The target is a DUF7344 domain-containing protein from the archaeal family Natrialbaceae, and the sequence used here may be just one domain of it. The site is a largely helical surface with adjoining loops, and the binder is an antibody Fv. The structures, and every effect on binding described here, come from a model's predictions of the interface and have not been measured.

Target sequence: MSDATGELDTVLELCRVEHRRIVLAILLKDRRALTLNDLTKEIVRHNHRMSITDVPSETVSRIHLSVVHQHVPKLADAKVITYDRERQLVEPTDRLDGLESSLSTIIGLDSDLDILDTG

Starting antibody, numbered sequentially along each chain: VH: QVQLQQSGAEVKKPGESLKISCKGSGYDFTKYWTGWVRQMPGKGLEWMGIIYPEKSDIRYSPSFQGQVTISADKSISTAYMQWSSLKASDTAMYYCARLGGVEDEEGTVLFPSDKTIWGQGTMVTVSS VL: DIQMTQSPSTLSASVGDRVTITCRASQSVSFFFAWYQQKPGKAPKLLIYQFGKLQSGVPSRFSGSESGTEFTLTISSLQPDDFATYYCQQTDDSTLTFGQGTKLEIK

Backbone model:
């Protein structure tokens, strides 16, 4: 088991889904605890290119459900975040910091995601 | 037209039973959550519980668990709330509401508030 | 149980004033926040939902914001129709908790 190969596979899997790339980018930029609502708001803002007031309520709800049941669990399983269910807080870990260069490179390939550059 | 029609005002004595109703029309009643809200005179709004008739999924606010029974009759698109023994403190306005829920396979339900429709309210007065 | 604490309980203001009502959640377990207006004898009316969206037909002088566990409703220039009681609500997985209400009265 090469750590470099395992880390590459991890990084690629985490970055495969656009909404998860948005979550990763915000965590790398802000480096603090974020709520599930914070993550959902950022996905909606970046993904729909519209004011949140113009995004249908059902769409926002489905994005939130995927944050809760798909994206946060996958990031936690990869140990790049910790998630406190009672407080609904997501915190970046030292592992996220250690993968920053690789994650930023892959996220940077998506020209529509400039979250890291605006900070 | 989507409407919720609640049963009429009630005047009761402590210890009596009561069942109030909320009839939904203009939509598929079995595919929406219906909830109940209490408002005591001069006080705020309190969620009591919700029901999804298609699955007979009933969820109570902890403050109201064991205090009331929520049910529905799918054949007549009607939700009910029922007390076995009324107390004077049950004097309140009772609203029903249709709730639009977004549910996932894990059973988590989110309510986009813009899908909510309110009934007109049922005033219940319990006095000796 | 999540508790929603509104402040102030009563607010006196004049037509044209800017007012802010605050709601704080007792725990960080939250999904969406909403703001309701209620006039005597009527069912509540939705104003603001899902991160500050304005419900159809609600005037743009109403706005909502959130920061952490604190949520605000702002009315930028009060009109006579705005004197009512206001409730915040936090919606989660089947628990739909309201704040205790803020009565907005004419000064």
């Amino acid at each position: 088991m090469s750590d470099a190969t395992g880390e590459l596979d991890t990084v690629l899997e985490l970055c495969r889904v656009e909404h998860r790339r948005i979550v990763l980018a915000i965590l790398l930029k802000d480096r603090r605890a974020l709520t599930l609502n914070d993550l959902t708001k950022e996905i909606v803002r970046h993904n729909h290119r519209m004011s949140i007031t113009d995004v249908p309520s059902e769409t926002v709800s489905r994005i939130h459900l995927s944050v809760v049941h798909q994206h946060v669990p996958k990031l936690a399983d990869a140990k790049v975040i910790t998630y406190d269910r009672e407080r609904q807080l997501v915190e970046p870990t030292d592992r996220l910091d250690g993968l920053e260069s690789s994650l930023s490179t892959i996220i940077g390939l998506d020209s529509d995601l400039d979250i890291l550059d605006t900070g | 037209q989507v409407q919720l029609q609640q049963s009429g005002a009630e005047v009761k004595k402590p210890g009596e039973s009561l069942k109030i109703s909320c009839k939904g029309s203009g939509y598929d009643f079995t595919k929406y959550w219906t909830g109940w809200v209490r408002q005591m005179p001069g006080k705020g709004l309190e969620w009591m519980g919700i029901i999804y008739p298609e699955k007979s999924d009933i969820r109570y606010s902890p403050s109201f668990q064991g205090q009331v029974t929520i049910s529905a009759d799918k054949s007549i698109s009607t939700a009910y709330m029922q007390w076995s023994s009324l107390k004077a403190s049950d004097t309140a306005m009772y609203y029903c509401a249709r709730l639009g829920g977004v549910e996932d396979e894990e059973g988590t339900v989110l309510f986009p508030s813009d899908k909510t429709i309110w009934g007109q309210g049922t005033m219940v007065t319990v006095s000796s | 149980d999540i508790q929603m604490t509104q402040s102030p309980s009563t607010l006196s203001a004049s037509v044209g004033d800017r007012v802010t009502i605050t709601c704080r959640a007792s725990q960080s377990v939250s999904f969406f926040f909403a703001w309701y207006q209620q006039k005597p004898g009527k069912a509540p009316k939705l104003l603001i939902y899902q991160f500050g969206k304005l419900q159809s037909g609600v005037p743009s002088r109403f706005s909502g914001s959130e920061s952490g566990t604190e949520f605000t409703l702002t009315i930028s220039s009060l009109q006579p129709d705005d004197f009512a009681t206001y409730y915040c609500q936090q919606t989660d997985d089947s628990t739909l908790t309201f704040g205790q209400g803020t009565k907005l009265e004419i000064k």

At the outset, CDR-H3 lies along the target helix bearing S61, R62 and L65, and reaches H69. CDR-L1 meets N37, H64, R87 and Q88, while CDR-L2 covers K41, I52, T53, S57 and V60. In the framework, light-chain E66 forms a salt bridge with the target's K41.

The first design combines heavy-chain E103W with light-chain F31Y and F51L, and is expected to be a much weaker binder. The model cannot place it reliably. Beforehand, E103 only grazes the target's L65, F31 rests against its H64, and F51 sits among its N37, T40, K41, I52 and V60. Leucine may fill that last space poorly, but the changes cannot be judged separately.

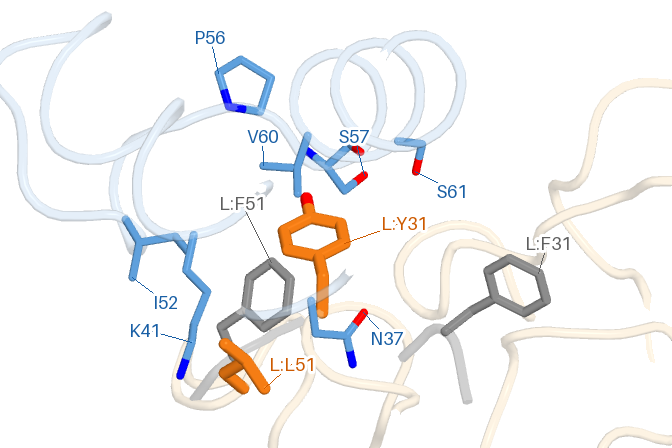
Light-chain F51L and F31Y, overlaid on the earlier pose near target N37, K41, I52 and V60, with old side chains gray, new ones orange and target residues blue. Here and below, any dashes link polar atoms that lie close in one sampled model; the text follows the consensus of the predictions, so the two can differ.

Heavy-chain V102D, on its own, is computed to be strongly unfavorable, again without a dependable pose. The valine nestles against the target's E58, S61, R62 and L65. Although R62 might seem a natural partner for aspartate, this spot probably needs a nonpolar group, and partly burying a charge is costly.

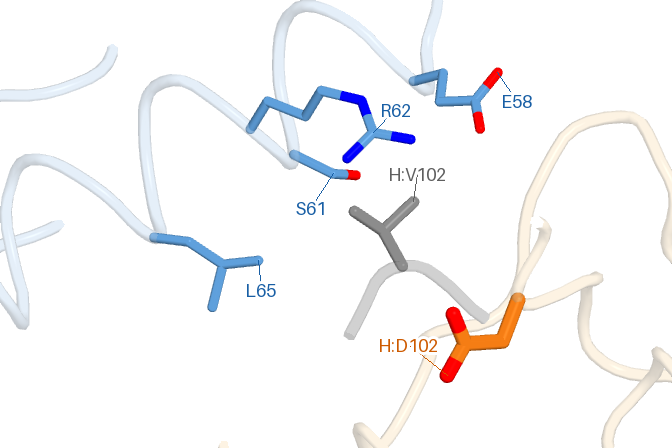
Heavy-chain V102D, overlaid on the earlier pose beside target E58, S61, R62 and L65.

With heavy-chain Y52D and G107H plus light-chain K53R, predicted affinity increases. The lysine hydrogen-bonds to the target backbone at V55; arginine extends this to I52 and T53, as suits a guanidinium group with several donors. Heavy-chain H107 takes over contact with the target's H69 from D104 and E106, while heavy-chain position 52 stays off the interface. Both new interactions plausibly help, and this becomes the working design.

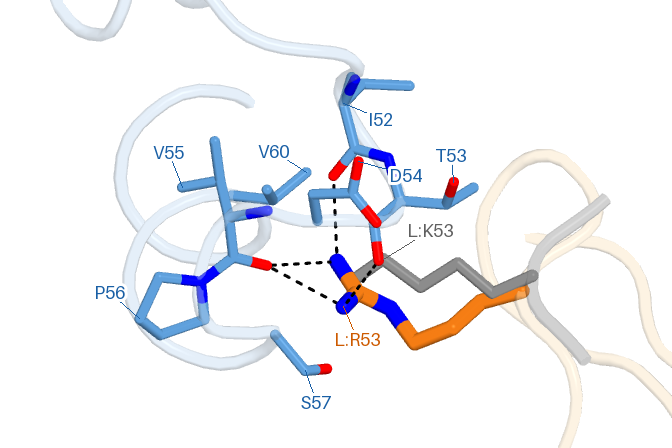
Light-chain K53R near target I52, T53, V55 and S57, with the old binder overlaid on the new pose.

Light-chain Q27H, S28Q, Y49W and R53K together are predicted to bind more weakly. H27 and W49 settle more firmly against the target's E86 and S57, and position 28 still touches its Q88. However, lysine keeps only the backbone hydrogen bond to target T53, and light-chain Q50 loses its bond to S57. The thinner network may outweigh the added packing.

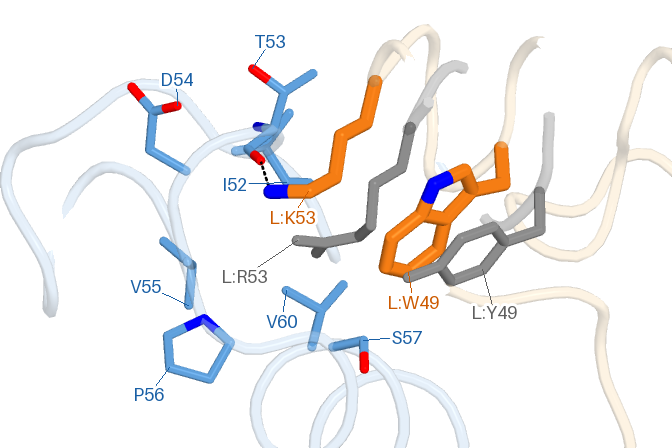
Light-chain R53K and Y49W beside target T53, V55 and S57.

Heavy-chain V102I and F111Y with light-chain Y49I give what is expected to be a weaker binder. Isoleucine keeps valine's partners and also reaches the target's E58, while the other two positions keep their contacts. Nearby, heavy-chain E103 loses its backbone hydrogen bond to target R62, and D104 leaves L65. The loop may have shifted, though contacts are also gained elsewhere and the cause is unclear.

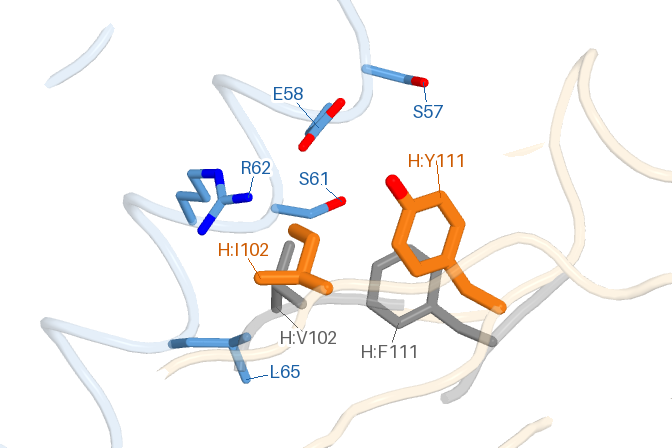
Heavy-chain V102I and F111Y against target E58, S61, R62 and L65.

For light-chain F51S alone, predicted affinity decreases sharply, and no trustworthy pose emerges. Serine is far too small to span the target's N37, T40, K41, I52 and V60, so the broad nonpolar face of phenylalanine appears to be an anchor.

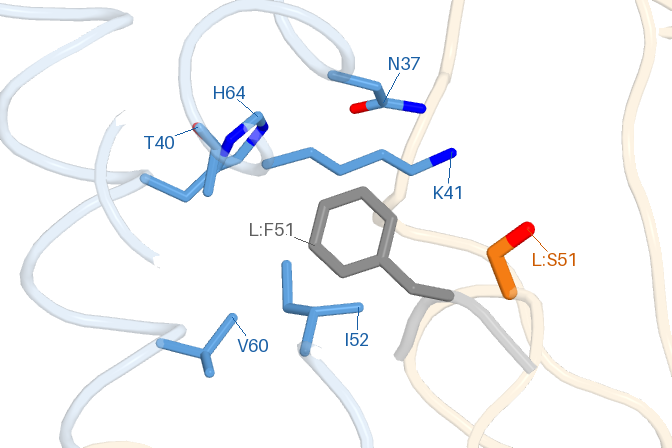
Light-chain F51S, overlaid on the earlier pose among target N37, T40, K41, I52 and V60.

Combining light-chain Q27T, G52H and R53L is computed to be highly unfavorable, leaving the binding mode unresolved. Q27 and G52 only brush the target beforehand, whereas R53 bonds to its backbone, which a leucine side chain cannot do. That is a likely cost, although histidine in place of glycine could also crowd the target's T53.

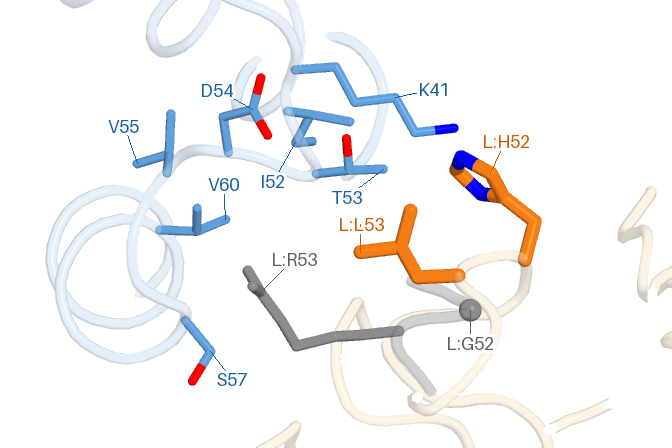
Light-chain R53L and G52H near target I52, T53 and V55.

Light-chain Q27L by itself leaves predicted affinity essentially unchanged. Leucine makes fuller contact with the target's E86 than glutamine does, but apparently gains little against a charged loop residue. The working design stays as it is.

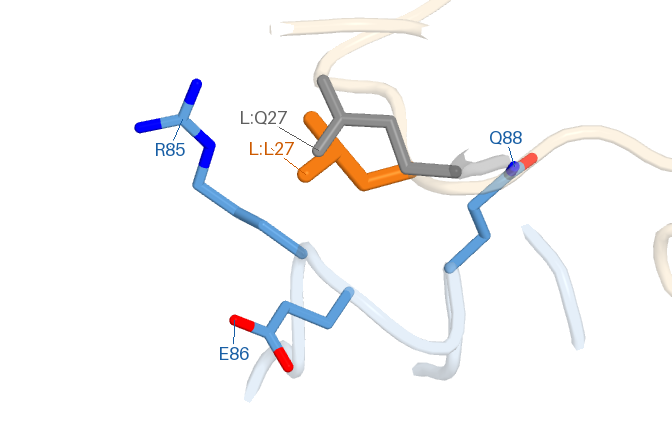
Light-chain Q27L beside target R85, E86 and Q88.

Heavy-chain E106D and V109L, joined by light-chain Q27L and S30G, are predicted to bind more tightly. L109 reaches the target's H64 as well as L65, extending nonpolar cover of the helix. Position 106 remains out of contact, and L27 skims target E86 and R87. G30 gives up a backbone hydrogen bond to H64, while light-chain D92 gains a bond to the target's Q88. The leucine at 109 is a plausible but unproven contributor, and all four changes enter the working design.

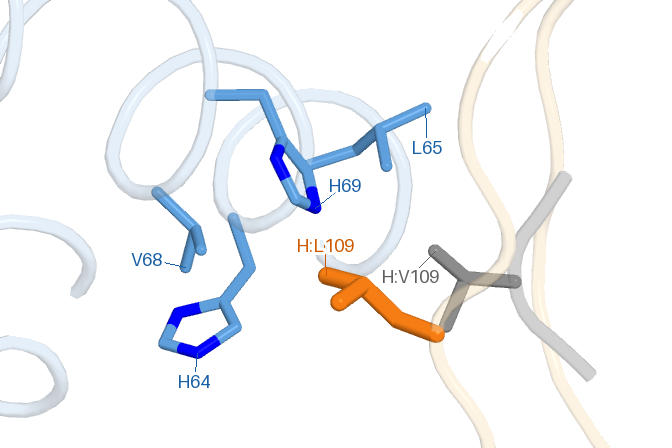
Heavy-chain V109L against target H64, L65, V68 and H69.

When heavy-chain D104P accompanies light-chain L27Q, G30N and F32L, predicted affinity decreases. Q27 and N30 gain hydrogen bonds involving the target's E86 and Q88. But P104 no longer touches target L65, L32 loses H64, and heavy-chain V102 comes away from the helix. New polar contacts at the edge seem a poor exchange for that packing.

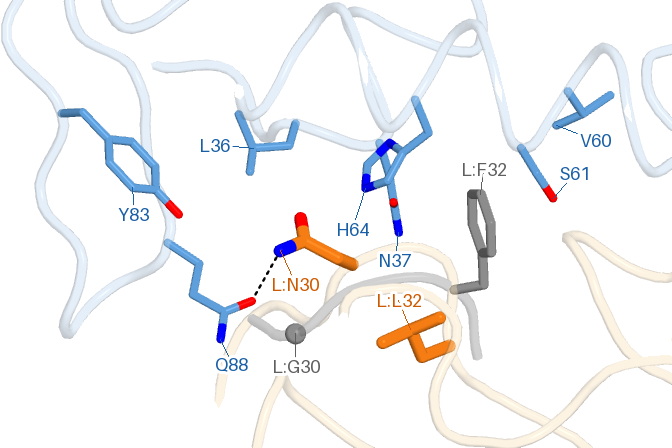
Light-chain G30N and F32L near target L36, N37, H64 and Q88.

The single change light-chain Q50N is expected to make a far weaker binder. Glutamine hydrogen-bonds to the target's S57 and S61 and lies against V60; asparagine holds none of these, and light-chain F31 and F51 also lose contacts. The amide is the same but the side chain is one methylene shorter, so reach is probably what matters.

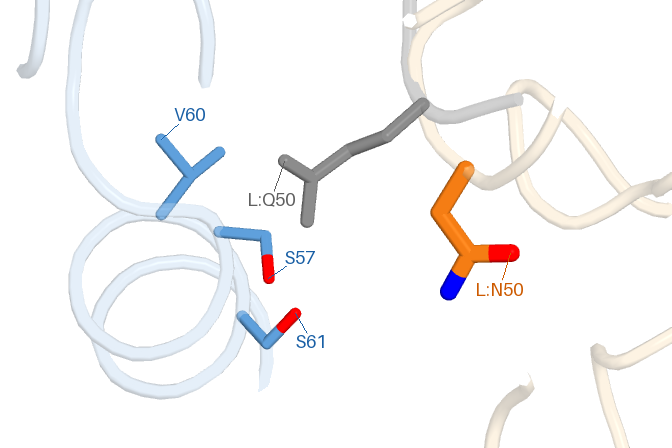
Light-chain Q50N beside target S57, V60 and S61.

Heavy-chain V102I with light-chain S28Y and D92F is computed to be unfavorable. I102 keeps the same partners, and Y28 gains contact with the target's T35, R87 and Q88, plus hydrogen bonds to N37 and Q88. F92 trades a hydrogen bond to Q88 for simple packing. That loss may matter, but the contacts do not readily explain the result.

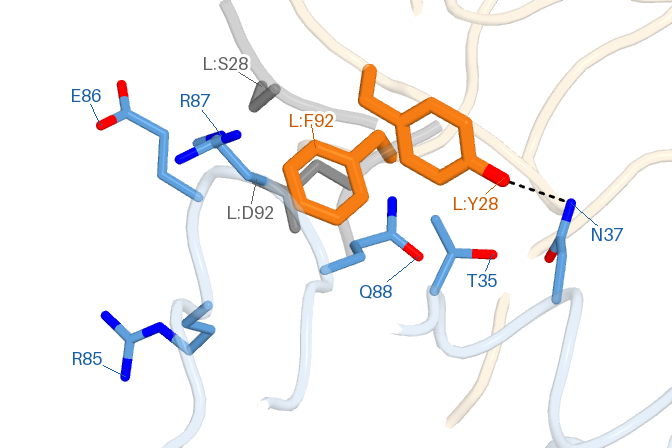
Light-chain S28Y and D92F around target T35, N37, R87 and Q88.

With heavy-chain V102N alone, the antibody is predicted to bind much more weakly. Asparagine loses the target's S61, R62 and L65, and heavy-chain E103, D104 and L109 shed contacts too. Since a neutral polar residue fares poorly just as aspartate does, the likely problem is the loss of a hydrophobic side chain, beyond any effect of charge.

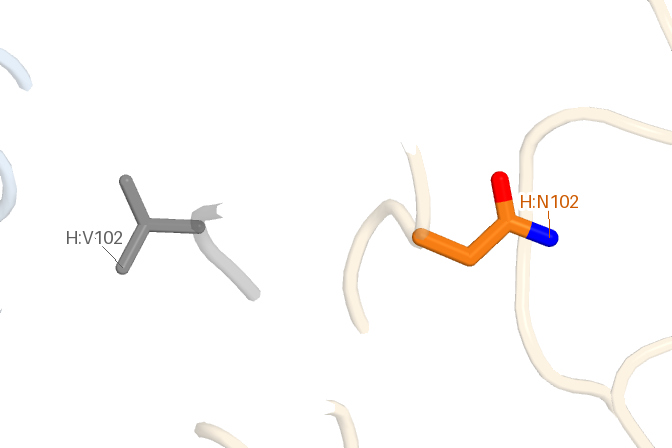
Heavy-chain V102N, with the old binder overlaid on the new pose and no target residue close enough to draw.

Light-chain S28R, F31L, R53K and D92G bring a steep decrease in predicted affinity, and the model finds no convincing placement. S28 has no stable partner beforehand, but the others alter residues that engage the target's H64, its backbone around T53, and Q88. Several supports may be weakened at once.

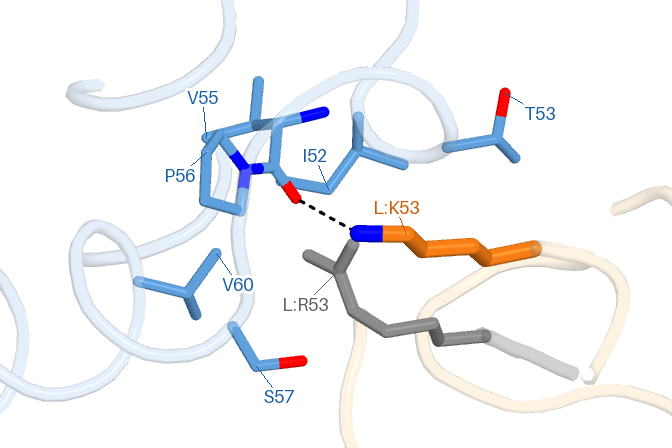
Light-chain R53K near target I52, T53 and V55.

Heavy-chain T108V is computed to be favorable. The threonine has no lasting contact in the working design, and valine just brushes the target's L65 and H69. Replacing a hydroxyl with a methyl may suit the neighborhood of L65, though such light contact hardly explains the gain. The change is carried forward.

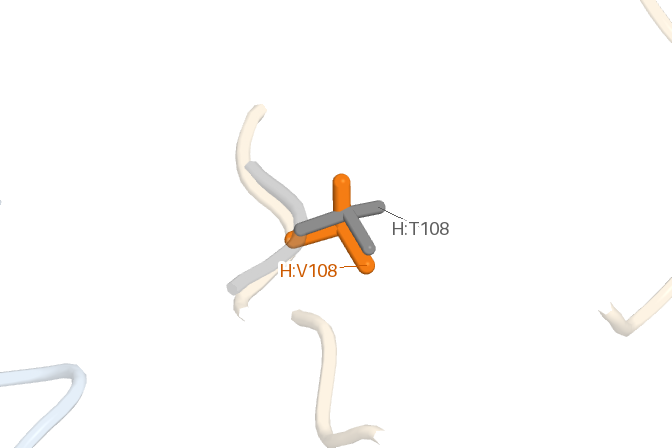
Heavy-chain T108V, with no target residue close enough to draw.

After heavy-chain G101A, predicted affinity decreases. Neither residue holds a contact with the target, yet light-chain S28 and F31 lose hydrogen bonds to its N37. The effect looks indirect: glycine may permit a CDR-H3 shape that seats both chains well.

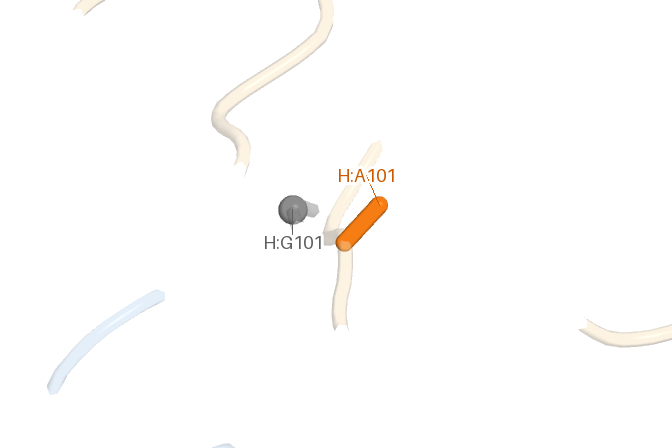
Heavy-chain G101A, with no target residue close enough to draw.

Light-chain F32L, T91L and D93S yield an antibody expected to be a weaker binder. Positions 91 and 93 are off the interface before and after. L32 again loses the target's H64, and light-chain S28 and F31 lose their bonds to N37. This points toward the missing aromatic ring, although F32L is never tested alone.

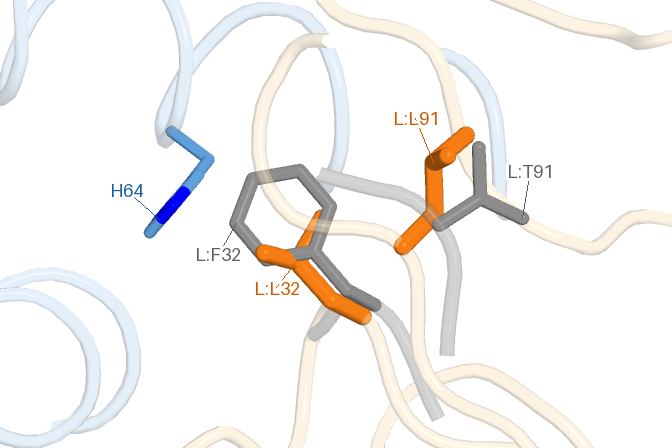
Light-chain F32L and T91L near target H64.

The best design overall carries heavy-chain Y52D, E106D, G107H, T108V and V109L with light-chain Q27L, S30G and K53R. It is predicted to bind much more tightly than the starting antibody, with a confidently modelled interface.

Final sequence: VH: QVQLQQSGAEVKKPGESLKISCKGSGYDFTKYWTGWVRQMPGKGLEWMGIIDPEKSDIRYSPSFQGQVTISADKSISTAYMQWSSLKASDTAMYYCARLGGVEDEDHVLLFPSDKTIWGQGTMVTVSS VL: DIQMTQSPSTLSASVGDRVTITCRASLSVGFFFAWYQQKPGKAPKLLIYQFGRLQSGVPSRFSGSESGTEFTLTISSLQPDDFATYYCQQTDDSTLTFGQGTKLEIK

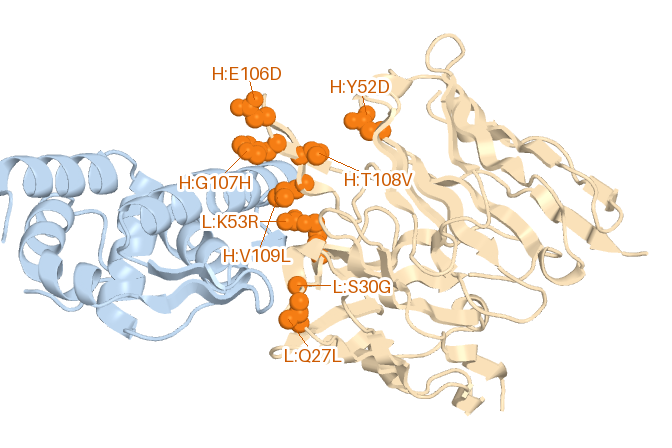
The final complex, with the target pale blue, the antibody pale orange and the side chains that differ from the start as orange spheres.

For this target, the predictions favor nonpolar cover of the helix from S61 to L65, flanked by well-placed hydrogen bonds. The clearest preferences are a small hydrophobic residue, valine, at heavy-chain 102; phenylalanine at light-chain 51 against the target's K41, I52 and V60; and glutamine at light-chain 50, long enough to reach its S57 and S61. Glycine at heavy-chain 101 and valine at 108 are also preferred, for less obvious reasons.

Evidence from combined changes supports arginine at light-chain 53 facing the target backbone, phenylalanines at light-chain 31 and 32 beside the target's H64, and histidine and leucine at heavy-chain 107 and 109 against its H69, H64 and L65. The light-chain E66 salt bridge to K41 persists but is untested. The predictions argue against polar residues at heavy-chain 102, against shortening light-chain 50 or 51, and against pursuing extra contacts around the target's E86 to Q88 at the expense of the central packing.